# Design review: a minibinder for a MerR family regulator

The starting design was a 68-residue minibinder that laid its second and third helices against a mostly helical surface of the target, a MerR family transcriptional regulator from Bacteroidota. All structures and binding changes described here were computed, and none was confirmed by experiment.

Target sequence: MNTQDLISIKQLCNYYKVPQSFLDTLYEYELIEIQTFDNDVFIKKTQIRDIEKIIRLHYDLEINIEGVDVIFNLLNQIETLKLENIQLKNQLKLHNDLVKK

Starting binder sequence: SELERLMDEAADAGDGVALVTYWLLATAANVDGDPEIAERIHREFDRLVYRAKRAHERQRAEAARGNQ

Here is the predicted structure of the unmutated complex.
């Protein structure tokens, strides 16, 4: 019975049929975050979507983990730029509203 | 949908690097961060990865037979 927001590393490896060394490598690249409770290691379920994408990139498209790391860093940079763009648009809108008054 | 066409072509060719390249470009083109567009790009990429994997496996199998 799983009522927690976490999944164990062992369960995840069994479900996706990946070795634990794969997840250890992802942790070393800071592609995933690991939580430790009662001497066991867990991952937040919110990370499952990213882990599935990494598995597809690495095992299905044969991209090495170094390349996956670059891809995810680029995705993060894109997201940061989009957030900055939204913030700048909001600041411009506020300025224009104040000037009209 | 020039990017959509290019993604389809990359998947049919089994070219994972090209597919990822066009996926990143489609993600960047969603400059306003529209969540519906983002989900469509995510689902399309996942669908095309499966196609690219199958195409790549066929090409590898044919190359292995040709080397023998």
């Amino acid at each position: 019975m799983n009522t927690q927001d976490l999944i164990s590393i062992k369960q995840l490896c069994n479900y996706y049929k990946v070795p634990q060394s794969f997840l250890d490598t992802l942790y070393e690249y800071e592609l995933i975050e690991i939580q430790t409770f009662d001497n066991d290691v867990f991952i937040k379920k919110t990370q499952i979507r990213d882990i599935e994408k990494i598995i597809r990139l690495h095992y299905d498209l044969e991209i090495n983990i170094e390349g996956v790391d670059v891809i995810f860093n680029l995705l993060n940079q894109i997201e940061t730029l989009k957030l900055e763009n939204i913030q700048l648009k909001n600041q411009l809108k506020l300025h224009n509203d104040l000037v009209k008054k | 949908s020039e990017l959509e066409r290019l993604m389809d072509e990359a998947a049919d060719a089994g070219d994972g690097v090209a597919l990822v390249t066009y996926w990143l470009l489609a993600t960047a083109a969603n400059v306003d961060g529209d969540p519906e567009i983002a989900e469509r790009i995510h689902r399309e990429f996942d669908r095309l990865v499966y196609r690219a994997k199958r195409a790549h496996e066929r090409q590898r199998a044919e190359a292995a037979r040709g080397n023998q």

On binder helix 2, Val20, Trp23, Leu24 and Ala28 together covered target Lys53, Ile71, Leu75 and Ile78. Binder Thr27 and Asn30 made backbone hydrogen bonds with target Lys82, and binder Asp32 paired with target Lys89.

On helix 3, binder Phe45 rested on target Lys53 and Leu57, and binder Val49 on target Leu61. Around them, binder Glu39, His42 and Asp46 faced a basic patch formed by target Arg49, Lys53 and Arg56. Farther along, binder Lys53 and Arg60 made salt bridges with target Asp60 and Glu62, respectively.

## 1. Asp32→Trp

The Asp32→Trp mutant was predicted to bind less avidly than the starting design, which remained the lead. The loop aspartate had paired with target Lys89, whereas the mutant could not be placed reliably on the target. A bulky, neutral ring was probably a poor replacement for that charge pair.

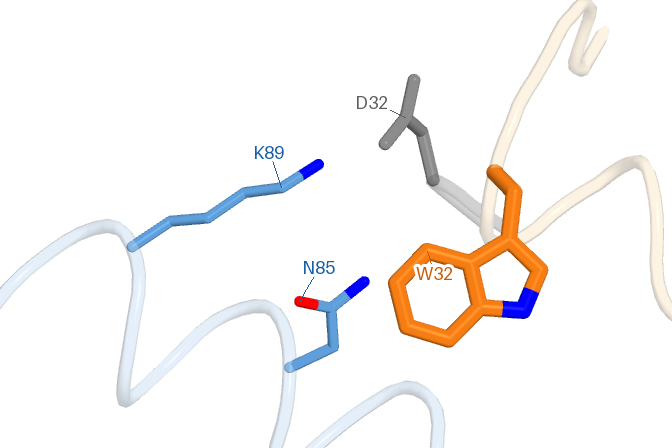
Asp32→Trp overlaid on the earlier pose near target Asn85 and Lys89, with the old side chain gray, the new one orange and target residues blue. These views use one predicted model apiece and draw its polar contacts as dashes; the text follows the consensus of the predictions, so the two can differ.

## 2. His42→Asp

Relative to the starting design, His42→Asp made the modelled interaction stronger. On helix 3, histidine had hydrogen-bonded to target Arg49 and Lys53 and leaned on that arginine. Aspartate only grazed the lysine, so the benefit may have come from placing negative charge near a basic patch. This mutant became the current lead.

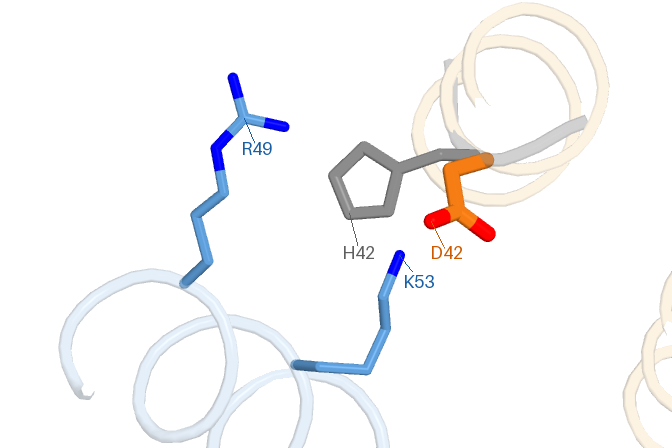
His42→Asp beside target Arg49 and Lys53.

## 3. Trp23→Lys

The computed verdict on Trp23→Lys was a large loss against the current lead. The helix 2 tryptophan had lain across target Lys53 and Leu75, and no dependable binding arrangement emerged with lysine. Removing a broad nonpolar face and putting positive charge beside a target lysine could both have contributed.

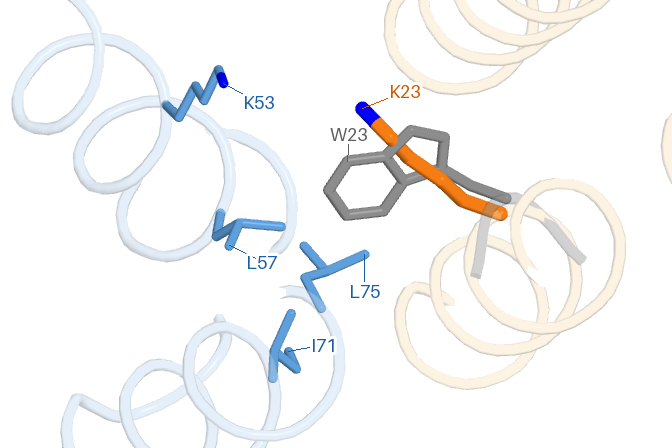
Trp23→Lys with target Lys53, Leu57, Ile71 and Leu75.

## 4. Ala28→Tyr/Ala52→Tyr

For Ala28→Tyr/Ala52→Tyr, binding was expected to be far weaker than the current lead's. Binder Ala28 had sat against target Ile78, while Ala52, on binder helix 3, had brushed target Leu61. The mutant's placement was uncertain. The large rings may have crowded the interface, though neither substitution could be blamed individually.

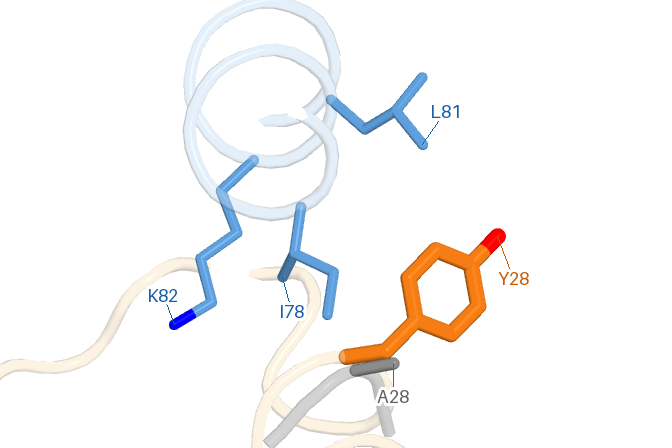
Ala28→Tyr near target Ile78, Leu81 and Lys82.

## 5. Leu24→Phe

After Leu24→Phe, predicted affinity was lower than the current lead's. Leucine on helix 2 had contacted target Leu75, and the ring also reached target Leu74 and Ile78. Binder Val20 moved from target Ile71 to target Leu57 and Ile63, and binder Asp42 gained a salt bridge with target Lys53. The added contacts brought no net benefit, perhaps because the ring altered how the helix sat.

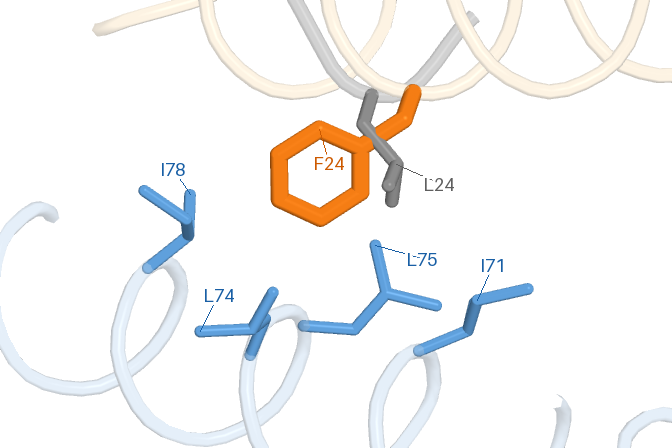
Leu24→Phe among target Ile71, Leu74, Leu75 and Ile78.

## 6. Leu24→His

With Leu24→His, the modelled complex seemed much more loosely bound than the current lead's. Leucine had rested on target Leu75, but the histidine mutant had no well-defined position on the target. This nonpolar patch probably offered little to compensate for burying a polar ring.

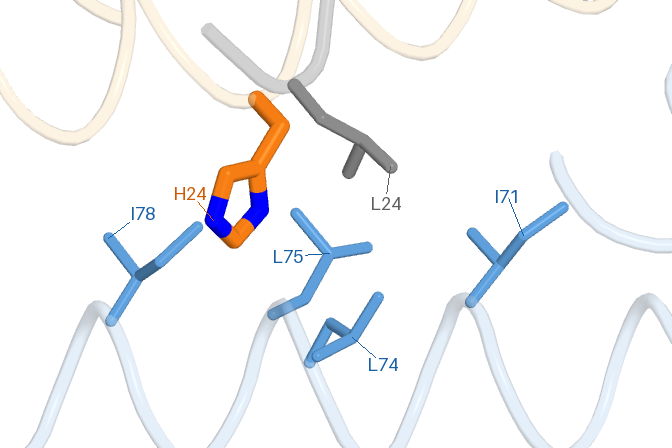
Leu24→His overlaid on the earlier pose, with target Ile71, Leu74, Leu75 and Ile78.

## 7. Trp23→Val/Lys53→Val

The Trp23→Val/Lys53→Val mutant was predicted to bind far less avidly than the current lead. Binder Trp23 had covered target Lys53 and Leu75, and the binder's own Lys53 had paired with target Asp60. The mutant yielded no trustworthy complex. Valine offers neither the ring's reach nor the lysine's charge, so either loss could have mattered.

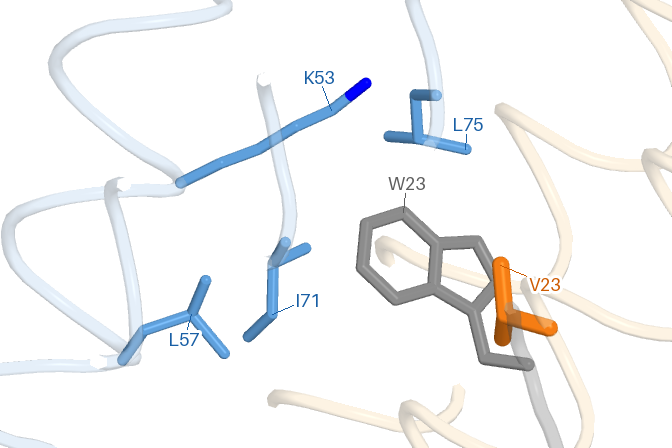
Trp23→Val with target Lys53, Leu57, Ile71 and Leu75.

## 8. Leu24→Arg/Glu62→Arg

Relative to the current lead, Leu24→Arg/Glu62→Arg made the computed interaction much weaker. Binder Leu24 had touched target Leu75, while binder Glu62, on helix 3, had no lasting partner on the target. How the mutant sat was unresolved. Charge in the nonpolar patch was a plausible cause, although the two substitutions were not separated.

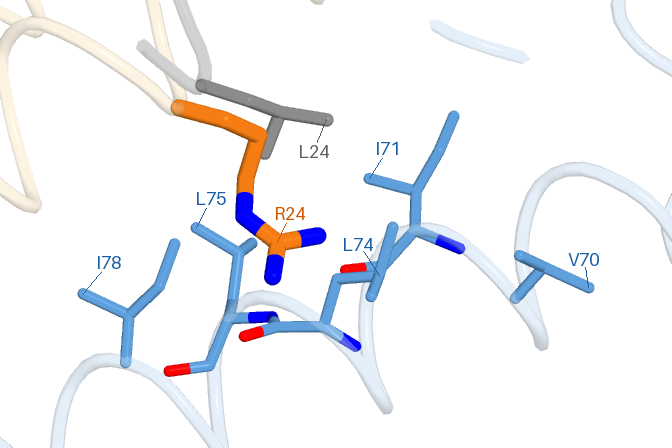
Leu24→Arg overlaid on the earlier pose, with target Val70, Ile71, Leu74, Leu75 and Ile78.

## 9. Trp23→Tyr/Thr27→Leu

The predicted verdict on Trp23→Tyr/Thr27→Leu was neutral, and the current lead stood. Tyrosine kept the contact with target Leu75 and hydrogen-bonded to target Lys53. Binder position 27 traded its backbone bond with target Lys82 for packing against target Ile78.

Elsewhere, binder Leu24 reached target Leu74, and hydrogen bonds formed to target Lys89 and Glu62, but binder Phe45 and Asp46 both lost hold of target Lys53. Gains and losses may have cancelled.

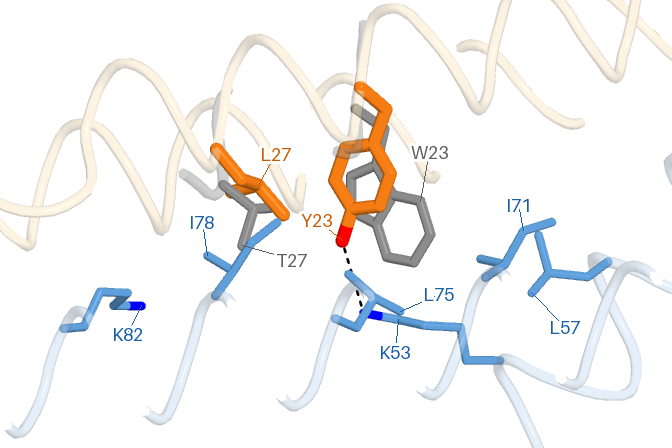
Trp23→Tyr/Thr27→Leu with target Lys53, Leu57, Ile71, Leu75, Ile78 and Lys82.

## 10. Asn30→Tyr

For Asn30→Tyr, binding was expected to be weaker than the current lead's. The loop asparagine had lightly touched target Lys82, and tyrosine found no stable contact. Binder Asp32 gained a hydrogen bond to target Asn85, but binder Thr27 lost its backbone bond to target Lys82, suggesting an unfavorable shift around the loop.

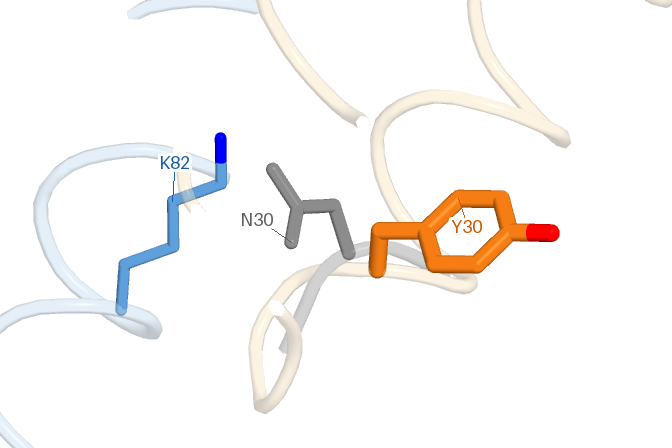
Asn30→Tyr near target Lys82.

## 11. Thr27→Leu/His56→Arg

After Thr27→Leu/His56→Arg, predicted affinity was higher than the current lead's, and both substitutions were carried forward. On helix 3, binder His56 had scarcely reached target Glu62, whereas the longer, positive arginine formed a salt bridge with it.

Binder Leu27 lacked threonine's backbone bond and only skimmed target Leu75, Ile78 and Lys82, while binder Leu24 gained contacts with target Leu74 and Ile78. The charge pair, the broader nonpolar packing or both could have produced the gain.

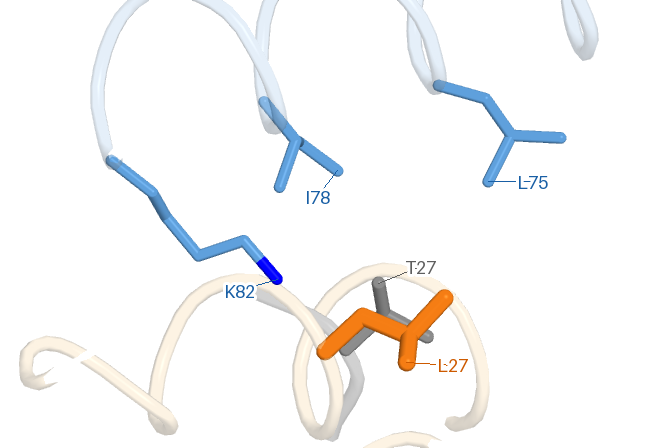
Thr27→Leu beside target Leu75, Ile78 and Lys82.

## 12. Ala28→Trp/Phe45→Trp

With Ala28→Trp/Phe45→Trp, the modelled complex seemed more loosely bound than the current lead's. Binder Trp28 made only glancing contact with target Ile78, where alanine had nestled. Binder Trp45 kept phenylalanine's contacts with target Leu57 and Leu61 but lost target Lys53. One or both rings may have been too large to settle in.

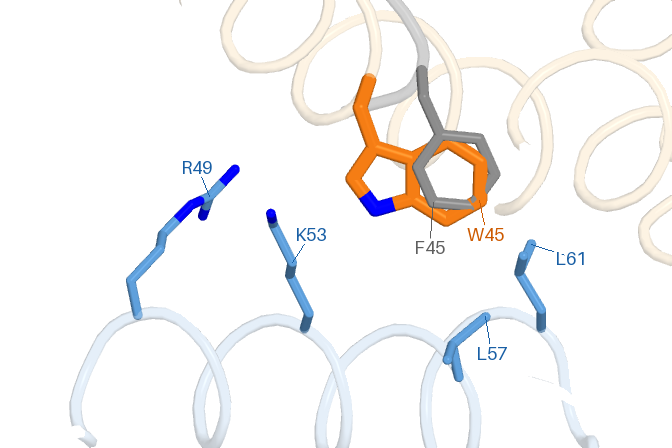
Phe45→Trp with target Arg49, Lys53, Leu57 and Leu61.

## 13. Ala38→Asp

The Ala38→Asp mutant was predicted to bind more avidly than the current lead and replaced it. Alanine on helix 3 had made no persistent target contact, while aspartate formed a salt bridge with target Lys82. That attraction apparently outweighed any repulsion from nearby target Glu79.

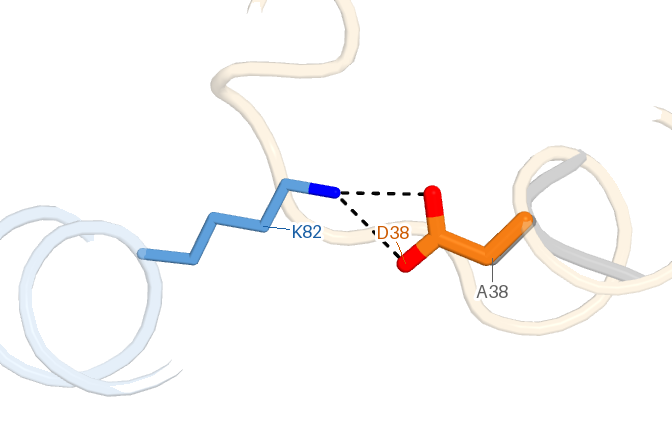
Ala38→Asp beside target Lys82.

## 14. Asp12→Ala/Gln68→Asn

Relative to the current lead, Asp12→Ala/Gln68→Asn made the computed interaction neither stronger nor weaker, and it was not kept. Binder positions 12, on helix 1, and 68, at the chain's end, had no sustained target contact before or after, which probably explained the indifference.

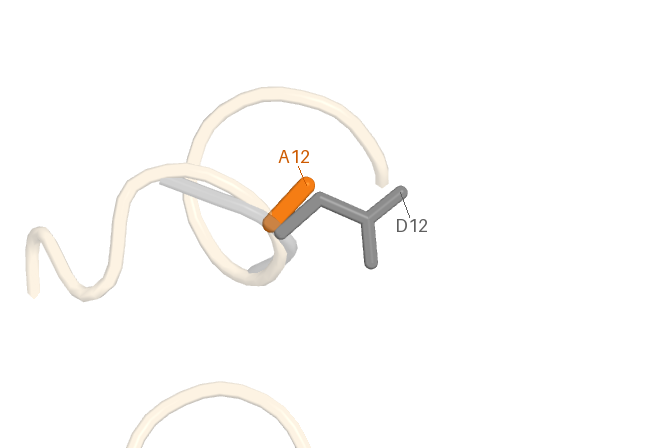
Asp12→Ala, with no target residue close enough to be drawn.

## 15. Val49→Ile

The computed verdict on Val49→Ile was neutral, leaving the current lead unchanged. Isoleucine on helix 3 preserved valine's contacts with target Asp60 and Leu61 and added target Arg56. Binder Asp46 stopped packing against that arginine, so the extra methyl group may simply have exchanged one contact for another.

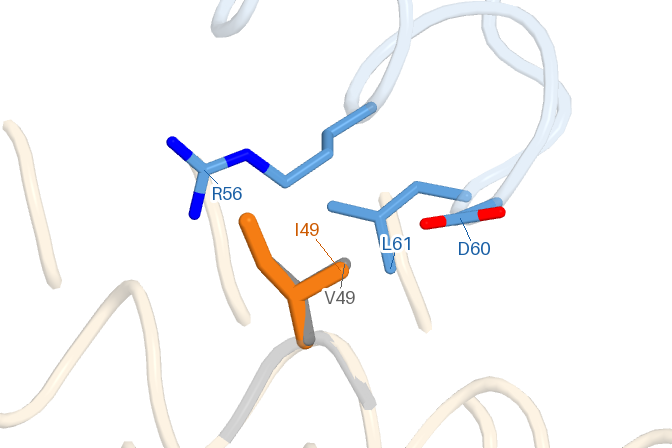
Val49→Ile with target Arg56, Asp60 and Leu61.

## 16. Tyr50→Asp

For Tyr50→Asp, binding was expected to be on par with the current lead's, and the substitution was dropped. Tyrosine on helix 3 had no regular target partner. Aspartate paired with target Arg56 but also approached the like charge of target Asp60. Binder Asp46 meanwhile exchanged its salt bridge and packing with that arginine for a backbone hydrogen bond, so the charge pair seemed merely to have moved.

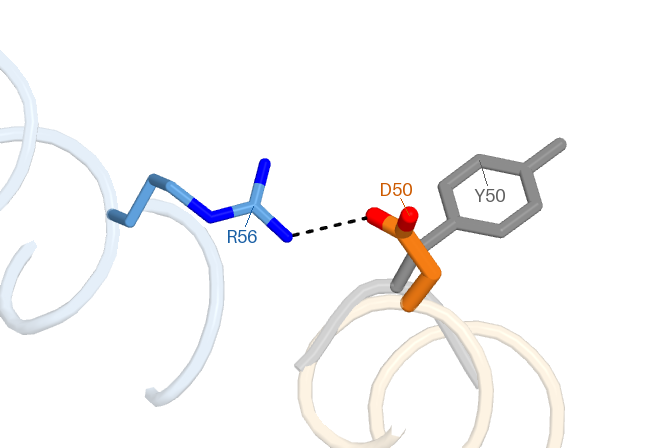
Tyr50→Asp beside target Arg56.

## 17. Ala28→Leu

After Ala28→Leu, predicted affinity was about the same, and the current lead was retained. Leucine met target Ile78 as alanine had, while binder Phe45 lost contact with target Leu61. This helix 2 site apparently had room for a larger aliphatic side chain but gave no net reward for it.

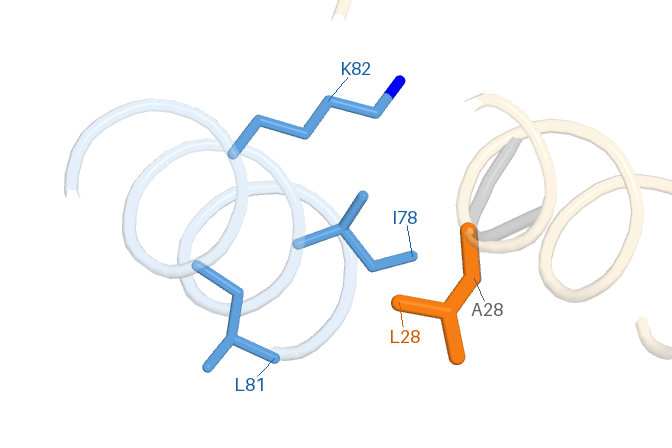
Ala28→Leu near target Ile78, Leu81 and Lys82.

## 18. Leu24→Ile

With Leu24→Ile, the modelled complex seemed about as tightly bound as the current lead's, so leucine stayed. Isoleucine contacted target Ile71 in place of target Leu74, Leu75 and Ile78. Aliphatic character and similar size may have mattered more here than the exact partners.

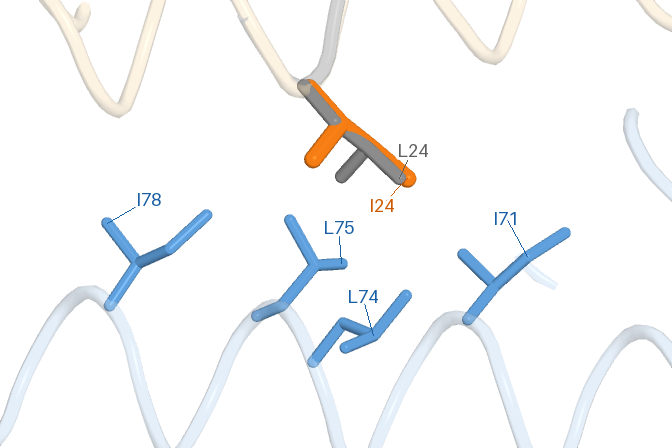
Leu24→Ile among target Ile71, Leu74, Leu75 and Ile78.

## 19. Leu24→Phe/Arg60→Lys

The Leu24→Phe/Arg60→Lys mutant was predicted to bind far less avidly than the current lead. Lysine preserved the salt bridge with target Glu62, and phenylalanine added target Ile71 to leucine's contacts. However, binder Leu19 and Phe45 both lost target Leu61, and binder Ala28 lost target Ile78.

The ring may have displaced neighboring packing, consistent with mutant 5. Because the lead had since changed and Arg60→Lys was never tried alone, the larger loss could not be apportioned.

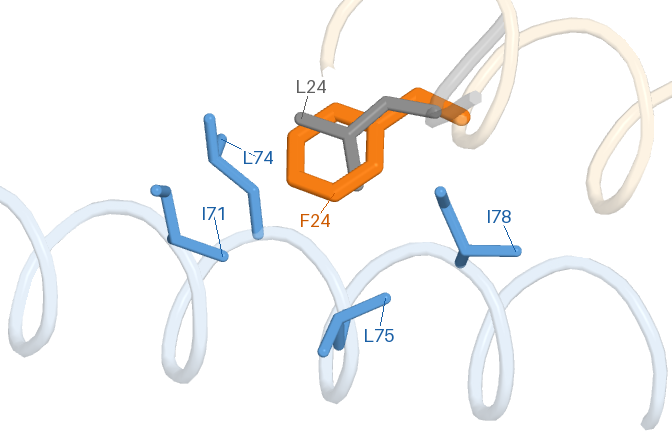
Leu24→Phe with target Ile71, Leu74, Leu75 and Ile78.

## The final design and the target's preferences

The best design was mutant 13, carrying Thr27→Leu/Ala38→Asp/His42→Asp/His56→Arg. It was predicted to bind far better than the starting design, and its interface was modelled with confidence.

Final binder sequence: SELERLMDEAADAGDGVALVTYWLLALAANVDGDPEIDERIDREFDRLVYRAKRARERQRAEAARGNQ

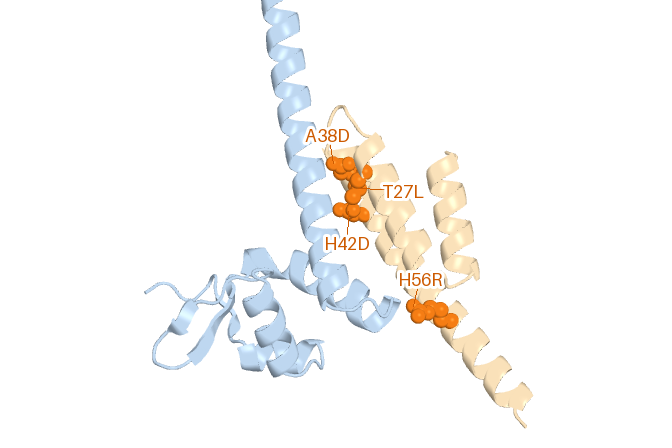
The whole final complex, with the target pale blue, the binder pale orange and side chains that differ from the start as orange spheres.

The predictions favored a nonpolar center, with binder Leu19, Val20, Trp23, Leu24, Ala28, Phe45 and Val49 covering target Leu57, Leu61, Ile71, Leu74, Leu75 and Ile78. Binder position 23 appeared to need an aromatic ring, although tyrosine was tested only in a pair. Position 24 suited leucine or isoleucine, position 28 alanine or leucine, and position 49 valine or isoleucine.

Around that center, they favored complementary charge. Binder Asp32 paired with target Lys89, binder Asp38 with target Lys82, and binder Asp46 with target Lys53 and Arg56, while aspartate outperformed histidine at binder position 42. Binder Lys53, Arg56 and Arg60 met target Asp60 and Glu62. In the final model, binder Leu27 and Val31 also made backbone hydrogen bonds with target Lys82 and Asn85.

On the binder, the predictions argued against lysine at 23, phenylalanine, histidine and probably arginine at 24, and bulky rings at loop positions 30 and 32. Valines at 23 and 53 and larger aromatics at 28, 45 and 52 also fared poorly, though only paired substitutions tested them. Overall, the modelled target preferred closely fitting nonpolar side chains bordered by opposite charges, and extra contacts alone did not ensure a gain.